Biochemist: The target is the probable cobalt-precorrin-6Y C(15)-methyltransferase (decarboxylating) from Bacillota: MNLPGIADEEFIRDKVPMTKEEIRILTMCKAKVRPDDIIWDIGAGTGSLSIEAALLAPQGKVYAIEKKDLAVNLLHQNIAKFKLENNVEVIATEAPKGLDDLPSCDVVFIGGSGKHMFEILDLIDTKLKTGGRIIVNAVTIQTIAQITEYMTKKENYTYEAIQVQVNRLRKIGSYDMFNAQNPVYIVTCKKVK

The starting design is a 94-residue minibinder: MSERYKKLQAAIDLLLAMIQEAEKVRNALELAEYMLYEEEDDSDDDDEEEIEKQIEEVQELMDIVEEAIAELEKEAIAVQDIRDEVEREERRRQ

Modelled complex:
Amino acid sequence: MNLPGIADEEFIRDKVPMTKEEIRILTMCKAKVRPDDIIWDIGAGTGSLSIEAALLAPQGKVYAIEKKDLAVNLLHQNIAKFKLENNVEVIATEAPKGLDDLPSCDVVFIGGSGKHMFEILDLIDTKLKTGGRIIVNAVTIQTIAQITEYMTKKENYTYEAIQVQVNRLRKIGSYDMFNAQNPVYIVTCKKVK
Amino acid sequence: MSERYKKLQAAIDLLLAMIQEAEKVRNALELAEYMLYEEEDDSDDDDEEEIEKQIEEVQELMDIVEEAIAELEKEAIAVQDIRDEVEREERRRQ
């Protein structure tokens, strides 16, 4: 039985930002990933969210969307490491380009803001099933503002947000110290009709 | 406790505080990295190369900070070992 929460150290990492363990756990739980879900991971980076989701959806499919060559290479390496080549498909593109060809989905992950955010959300609205969920992991106020601005105009969605602050225990000889990580906002949007 | 013990304890306390400050620097650089990635997503193709160079520079600075934290941890542990030896020596004299 698979649970989310792979240790960060198990992923092959380089100069690509990665969603940390505790945030990945919450993201999977907020998404309520089901065994047969179809999942889009927009801006997949290292693939850590894609891999977590694929393990929870063994009868489903994850489409990992990433535009940067270095991140795409890293994504392929991690997929191979976790033996998920049959469950995760890499889409090397800049969203929203080419996403209209993908199957309808149950869950979408978004990890940032940009000039295409509203275009991406409009496309998602055409492809996300009723009862589907969008999870946005945001570090900046700009990303939160984009998603909330979009959603306040949409009668077919509900949304909520939490701010998560993780302090991790670090042992230094005989001393225990807590190190604060940067806070992350998790915005959960649900398509209700 | 002896003057030697107290001076070693003060050094440990300062080393632990330095580690905490260095972690704040790492967090600030991490946030700067996220902001630069978002700026890159907003940019026209003309600006993209400059922003990518800035991302690389921030990433190099983060590596330097991580190395500094690791060295400070080693020093804090080493000073703790000396303090513990001093304490054992002083107990033997009693």
């Amino acid at each position: 039985m698979n649970l989310p929460g792979i240790a960060d150290e198990e992923f092959i990492r380089d100069k690509v930002p990665m969603t940390k363990e505790e945030i990945r756990i919450l993201t999977m739980c907020k998404a309520k990933v089901r065994p047969d879900d179809i999942i889009w991971d927009i801006g997949a980076g290292t693939g850590s969210l894609s891999i977590e989701a694929a393990l929870l959806a063994p009868q489903g499919k994850v489409y990992a969307i990433e535009k940067k060559d270095l991140a795409v290479n890293l994504l392929h390496q991690n997929i191979a490491k976790f033996k998920l080549e049959n469950n995760v498909e890499v889409i090397a593109t800049e969203a929203p380009k080419g996403l209209d060809d993908l199957p309808s989905c149950d869950v979408v992950f978004i990890g940032g803001s940009g000039k295409h955010m509203f275009e991406i959300l409009d496309l998602i609205d055409t492809k996300l099933k009723t009862g589907g969920r969008i999870i946005v992991n945001a570090v900046t106020i700009q990303t939160i503002a984009q998603i909330t601005e979009y959603m306040t105009k949409k009668e077919n969605y509900t949304y909520e947000a939490i701010q998560v602050q993780v302090n991790r225990l670090r042992k230094i000889g005989s001393y225990d110290m807590f190190n604060a990580q940067n806070p992350v906002y998790i915005v959960t949007c649900k398509k209700v009709k | 406790m002896s003057e030697r013990y107290k001076k070693l304890q003060a050094a440990i306390d300062l080393l632990l505080a330095m580690i905490q400050e260095a972690e704040k620097v790492r967090n600030a650089l991490e946030l700067a990295e996220y902001m630069l990635y978002e700026e890159e997503d907003d940019s026209d193709d003309d600006d993209e190369e400059e922003i990518e160079k800035q991302i690389e520079e921030v990433q190099e600075l983060m590596d330097i900070v991580e190395e500094a934290i690791a060295e400070l941890e080693k020093e804090a542990i080493a000073v703790q070992d000396i303090r513990d030896e001093v304490e054992r020596e002083e107990r033997r004299r009693q």

How does it sit on the target?

Structural biologist: The complexes are computed models, and every binding outcome is a prediction, not a measurement. Two binder helices lie along the target. On helix 1, I12, L16 and I19 cover a hydrophobic patch of target I172, Y175 and M177. Farther along, binder N27 and E30 hydrogen-bond to target N182, while binder Y34 and Y37 rest against target P17. Acidic binder residues around the connecting loop pair with target lysines, and helix 2 runs back past target K15 toward Y175.

Biochemist: What happens with the binder changes D41E and Q59H?

Structural biologist: The predicted effect is neutral, so the starting design remains the incumbent, our best so far. The longer acid at 41 keeps its salt bridge to target K67 but sits near the like-charged target E94. Histidine at 59 still touches target K15, without glutamine's hydrogen bond to its backbone.

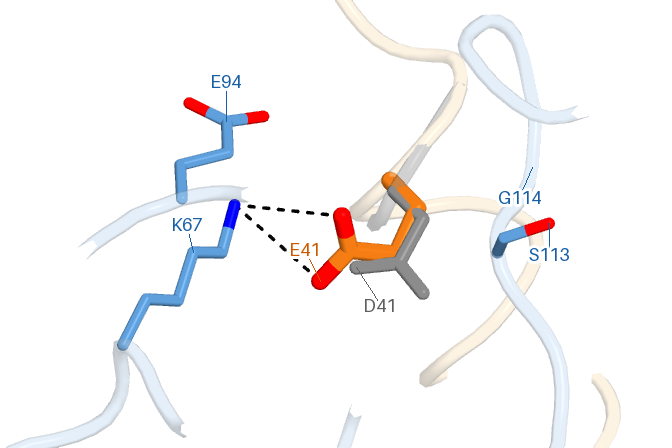
D41E, with the old side chain gray, the new one orange, and target K67, E94, S113 and G114 blue. These views use one predicted model apiece and draw its polar contacts as dashes; the text goes by what most predictions agree on, which may be fewer bonds.

Biochemist: And E23I with R83M?

Structural biologist: Also neutral in the predictions. Isoleucine stays against target N179 but can neither hydrogen-bond to it nor pair with target R170. Methionine drops the bond to target Y175. These polar links appear dispensable.

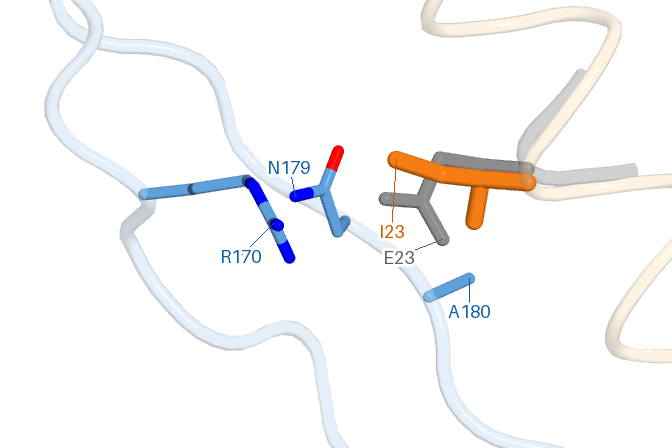
E23I beside target R170, N179 and A180.

Biochemist: What about Y34F and S43Y?

Structural biologist: Their predicted effect is negligible. Phenylalanine keeps the contacts with target P17 and V139, suggesting that the hydroxyl matters little. In the binder's loop, position 43 loses its backbone bond to target K115.

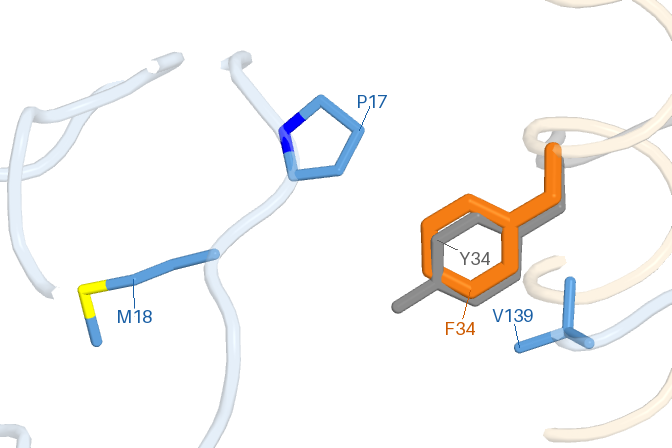
Y34F near target P17, M18 and V139.

Biochemist: How do E40K and E73D fare?

Structural biologist: The prediction is essentially unchanged. Reversing the charge at 40 removes a salt bridge to target K68. The shorter acid at 73 still pairs with target R170, though it no longer nestles against that residue or target I172.

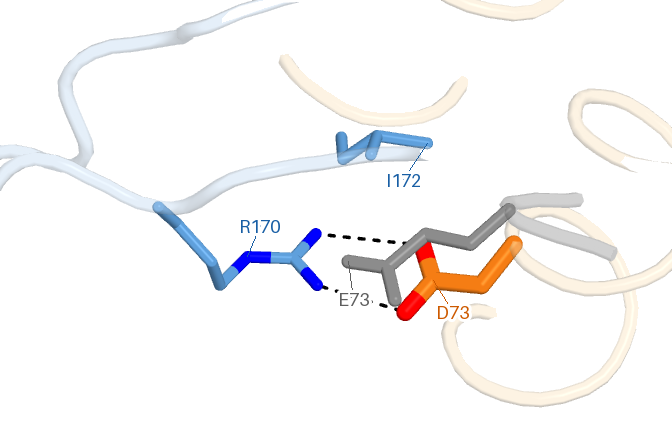
E73D with target R170 and I172.

Biochemist: And E33W with E40F?

Structural biologist: The predicted effect is positive, and this variant becomes the incumbent. On helix 1, E33 only grazes target P17, whereas tryptophan spreads across target K15, V16 and P17 and bonds to the K15 backbone. F40 trades the salt bridge with target K68 for packing and a backbone hydrogen bond. Burying more surface under rings plausibly helps, but neither change is isolated.

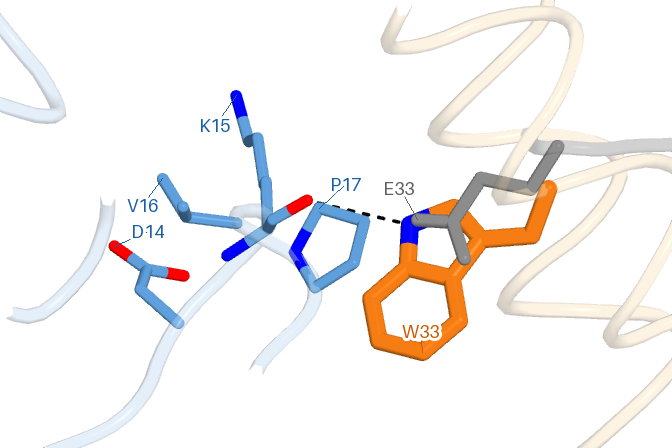
E33W beside target D14, K15, V16 and P17.

Biochemist: From there, what do W33Y and D42W do?

Structural biologist: They have a negative predicted effect. Tyrosine bonds to the target loop's backbone but covers less of it, lying against P17 alone. W42 keeps target G114 but loses aspartate's packing and hydrogen bond with target K115. Binder S43 and E48 also lose contacts with target K68, so several causes are possible.

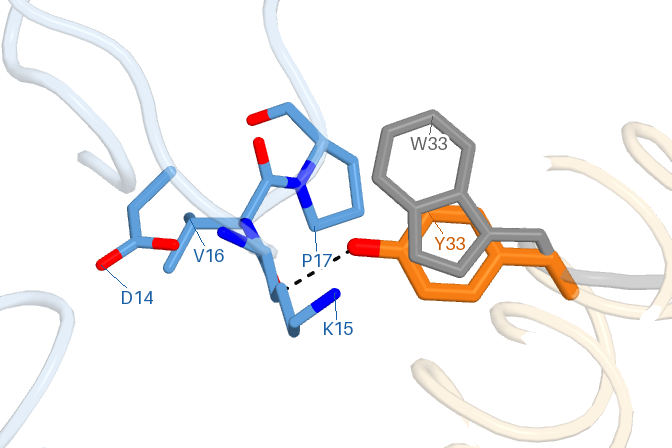
W33Y beside target K15, V16 and P17.

Biochemist: What about E56Y and Q80N?

Structural biologist: Here the predicted effect is negative. On helix 2, tyrosine replaces a salt bridge to target K15 with a hydrogen bond. Asparagine, a carbon shorter than glutamine, still bonds to target S174 but loses the target's I172 and S174 backbone and its Y175 contact. Reach may matter at 80.

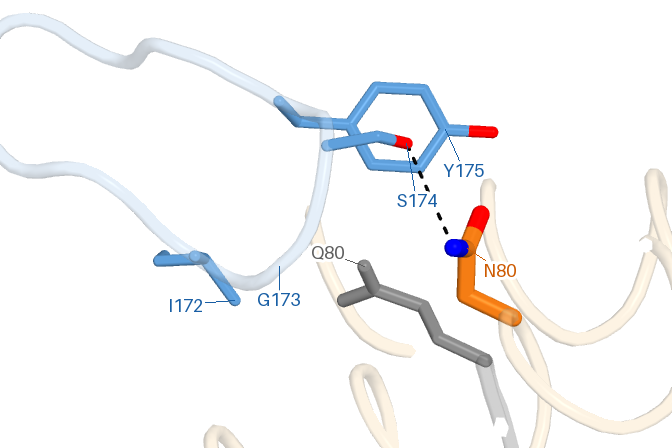
Q80N with target I172, G173, S174 and Y175.

Biochemist: And Y34L with E56S?

Structural biologist: This variant is predicted to be level with the incumbent. Leucine still meets target P17 and V139, so position 34 apparently needs no ring. Serine gives up the salt bridge to target K15, although new contacts from binder E38 to target G112 and S113 could mask a cost.

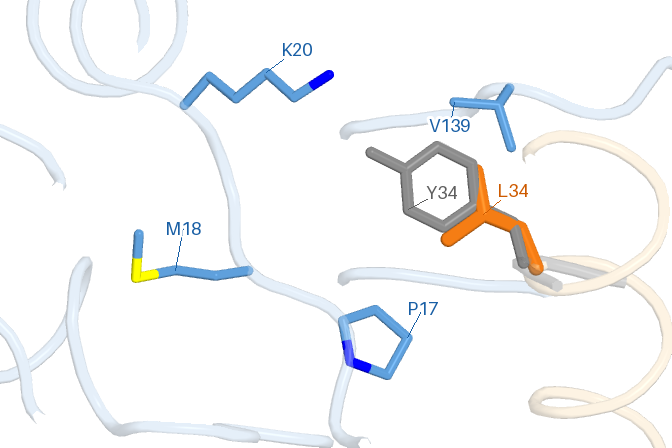
Y34L near target P17, M18, K20 and V139.

Biochemist: What if Y37E and E38Y come together?

Structural biologist: The predicted effect is neutral. E37 keeps target P17, loses V16 and pairs with K68. Y38 exchanges a hydrogen bond to target S113 for contact with target G114 and Q142. Gains and losses may cancel.

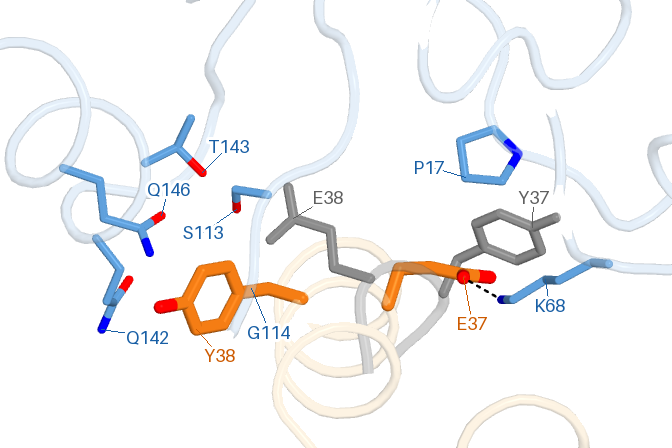
Y37E and E38Y among target P17, K68, S113, G114 and Q142.

Biochemist: How about L16Y and E30Y?

Structural biologist: The predicted effect is strongly negative. Leucine touches target I172, Y175 and M177, but the bulkier tyrosine retains only M177. At 30, tyrosine forfeits both the salt bridge to target K20 and the hydrogen bond to target N182, making only glancing contacts. Either loss could dominate.

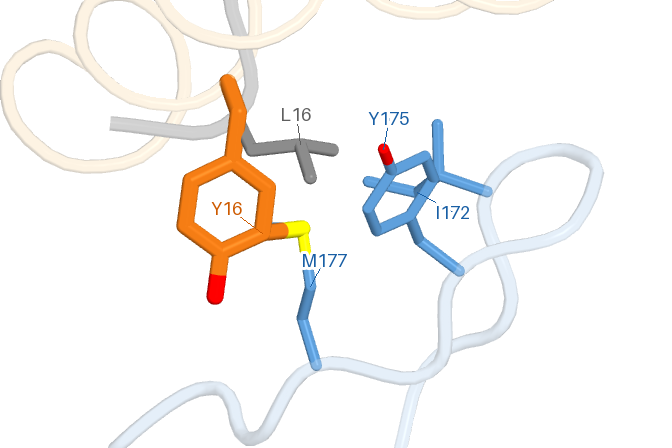
L16Y with target I172, Y175 and M177.

Biochemist: And F40Y with Q80Y?

Structural biologist: That pair's predicted effect is negative. Y40 meets target K68 just as phenylalanine does. Y80 stays against target Y175 but loses the amide's hydrogen bonds to target I172 and S174. That makes 80 the likelier cause, consistent with the variant carrying Q80N.

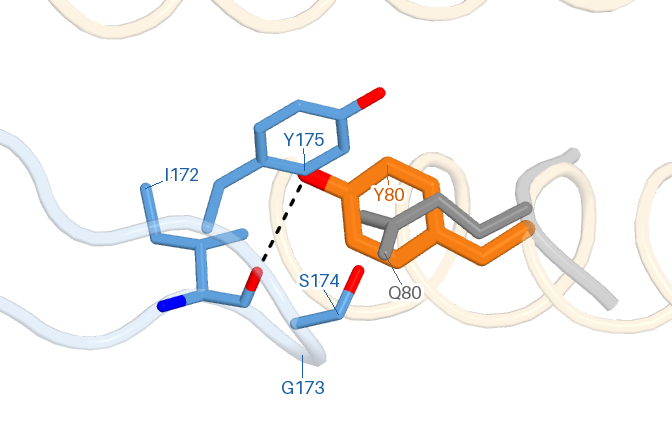
Q80Y with target I172, G173, S174 and Y175.

Biochemist: What do E23N and Q59W give?

Structural biologist: A positive predicted effect, so both join W33 and F40 in the new incumbent. Asparagine gives up the salt bridge to target R170 and bonds to the target's A180 backbone instead of N179. On helix 2, tryptophan extends contact from target K15 to D14. Binder Q20 also gains a bond to the target's F178 backbone, and binder L31 meets target N182. Backbone recognition, broader loop coverage or both may be responsible.

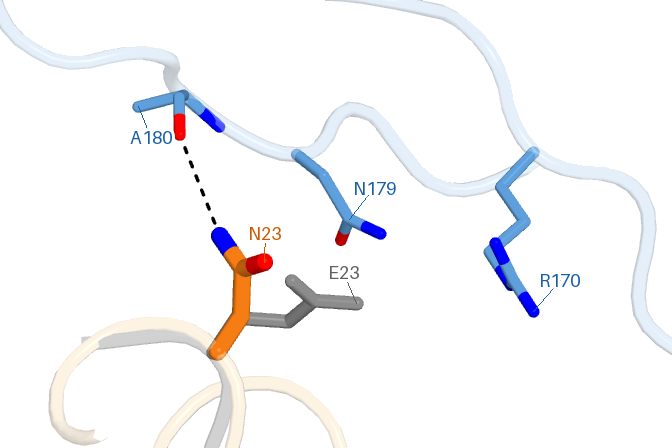
E23N beside target R170, N179 and A180.

Biochemist: What about N27H and E56G?

Structural biologist: Against the new incumbent, the predicted effect is negative. Histidine keeps the bonds to target A180 and N182 and adds one to N179, but its packing shifts from N182 to A180. Glycine loses the salt bridge to target K15. Since the serine variant tolerates that loss, a loosened helix 2 or a poorer histidine fit seems more likely.

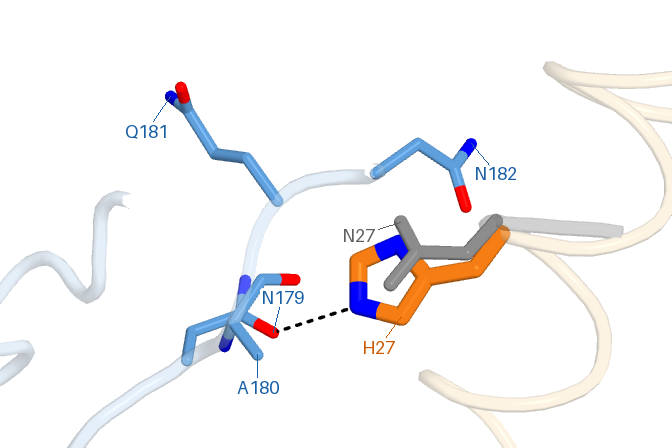
N27H with target N179, A180, Q181 and N182.

Biochemist: And E3P with Y37W?

Structural biologist: There is no appreciable predicted effect. Position 3 makes no lasting target contact either way. Tryptophan at 37 adds target K15 and L70 to the existing V16 and P17 contacts, with no evident benefit.

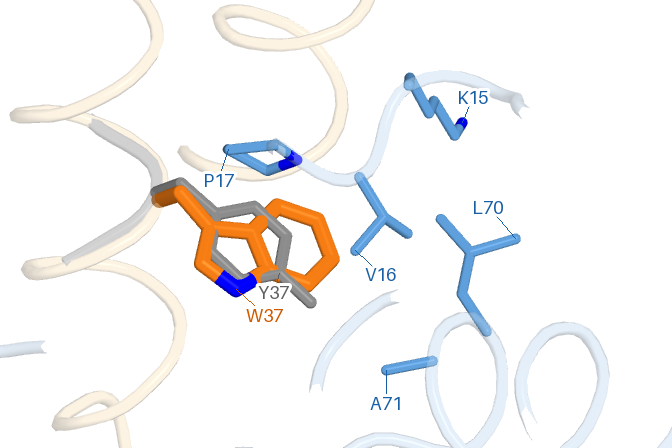
Y37W near target K15, V16, P17 and L70.

Biochemist: What if Y37W comes with A68L?

Structural biologist: The predicted effect is again neutral. Tryptophan touches target V16, P17 and L70, while binder position 68 stays out of the interface.

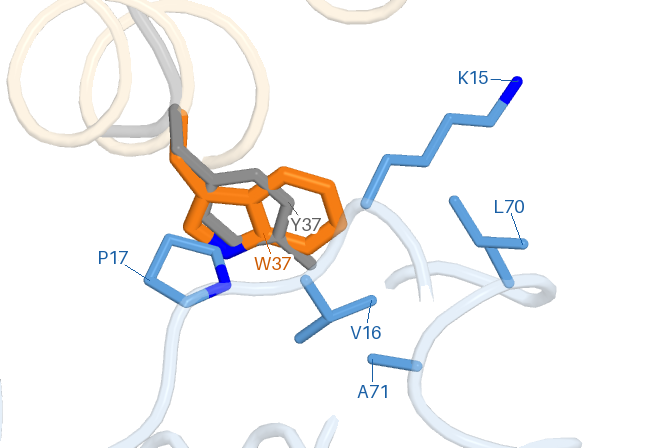
Y37W near target V16, P17, L70 and A71.

Biochemist: And Y37W with D41Y?

Structural biologist: Predicted neutral too, so the incumbent keeps Y37 and D41. Tyrosine removes an acid near target E66 and lies along target E66, K67 and K68, while tryptophan adds target K15, K68 and L70. Binder Q20 and E48 lose contacts, but the contacts don't clearly explain the lack of gain.

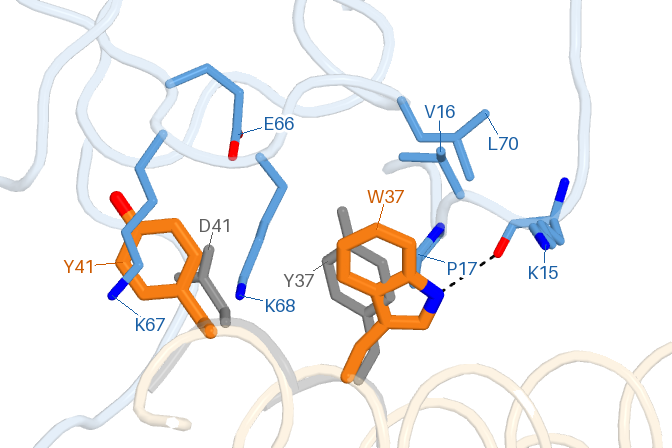
Y37W and D41Y among target K15, P17, E66, K67, K68 and L70.

Biochemist: How do E56D and A76S fare?

Structural biologist: They leave the prediction about where it is. Aspartate preserves the salt bridge to target K15, and serine, like alanine, only brushes target I172.

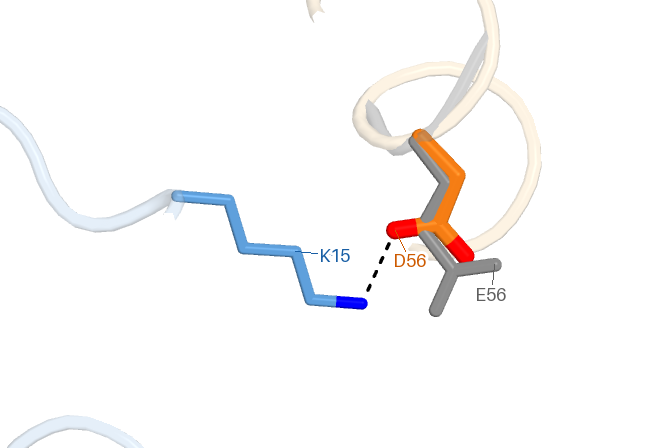
E56D beside target K15.

Biochemist: Which design comes out best overall?

Structural biologist: The one carrying E23N, E33W, E40F and Q59W: MSERYKKLQAAIDLLLAMIQEANKVRNALELAWYMLYEEFDDSDDDDEEEIEKQIEEVWELMDIVEEAIAELEKEAIAVQDIRDEVEREERRRQ

It is predicted to improve on the start, with moderate confidence in the modelled interface.

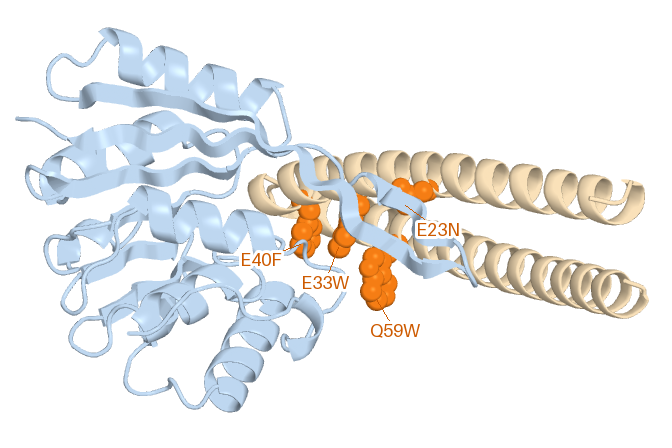
The final complex, with the target pale blue, the binder pale orange and the changed side chains as orange spheres.

Biochemist: So what does this target want from a binder?

Structural biologist: The changes come in pairs, so single-position preferences are inferences. The predictions favor tryptophans at binder 33 and 59 over the target loop from D14 to P17, and phenylalanine at binder 40 against target K68. They favor keeping leucine at 16 on the hydrophobic patch, an acid at 30 facing target K20, and aspartate at 42 by target K115. Amides suit binder 23, 27 and 80, where they bond to the target's backbone.

Binder 34 accepts aromatic or aliphatic side chains, while extra bulk at 37 and 41 brings no predicted gain. The predictions disfavor variants with tyrosine at 16, 30, 33 or 80, tryptophan at 42, histidine at 27, a shortened amide at 80, or glycine or tyrosine at 56. Rings seem most useful where they cover more of the target's loops while leaving the binder's main polar anchors in place.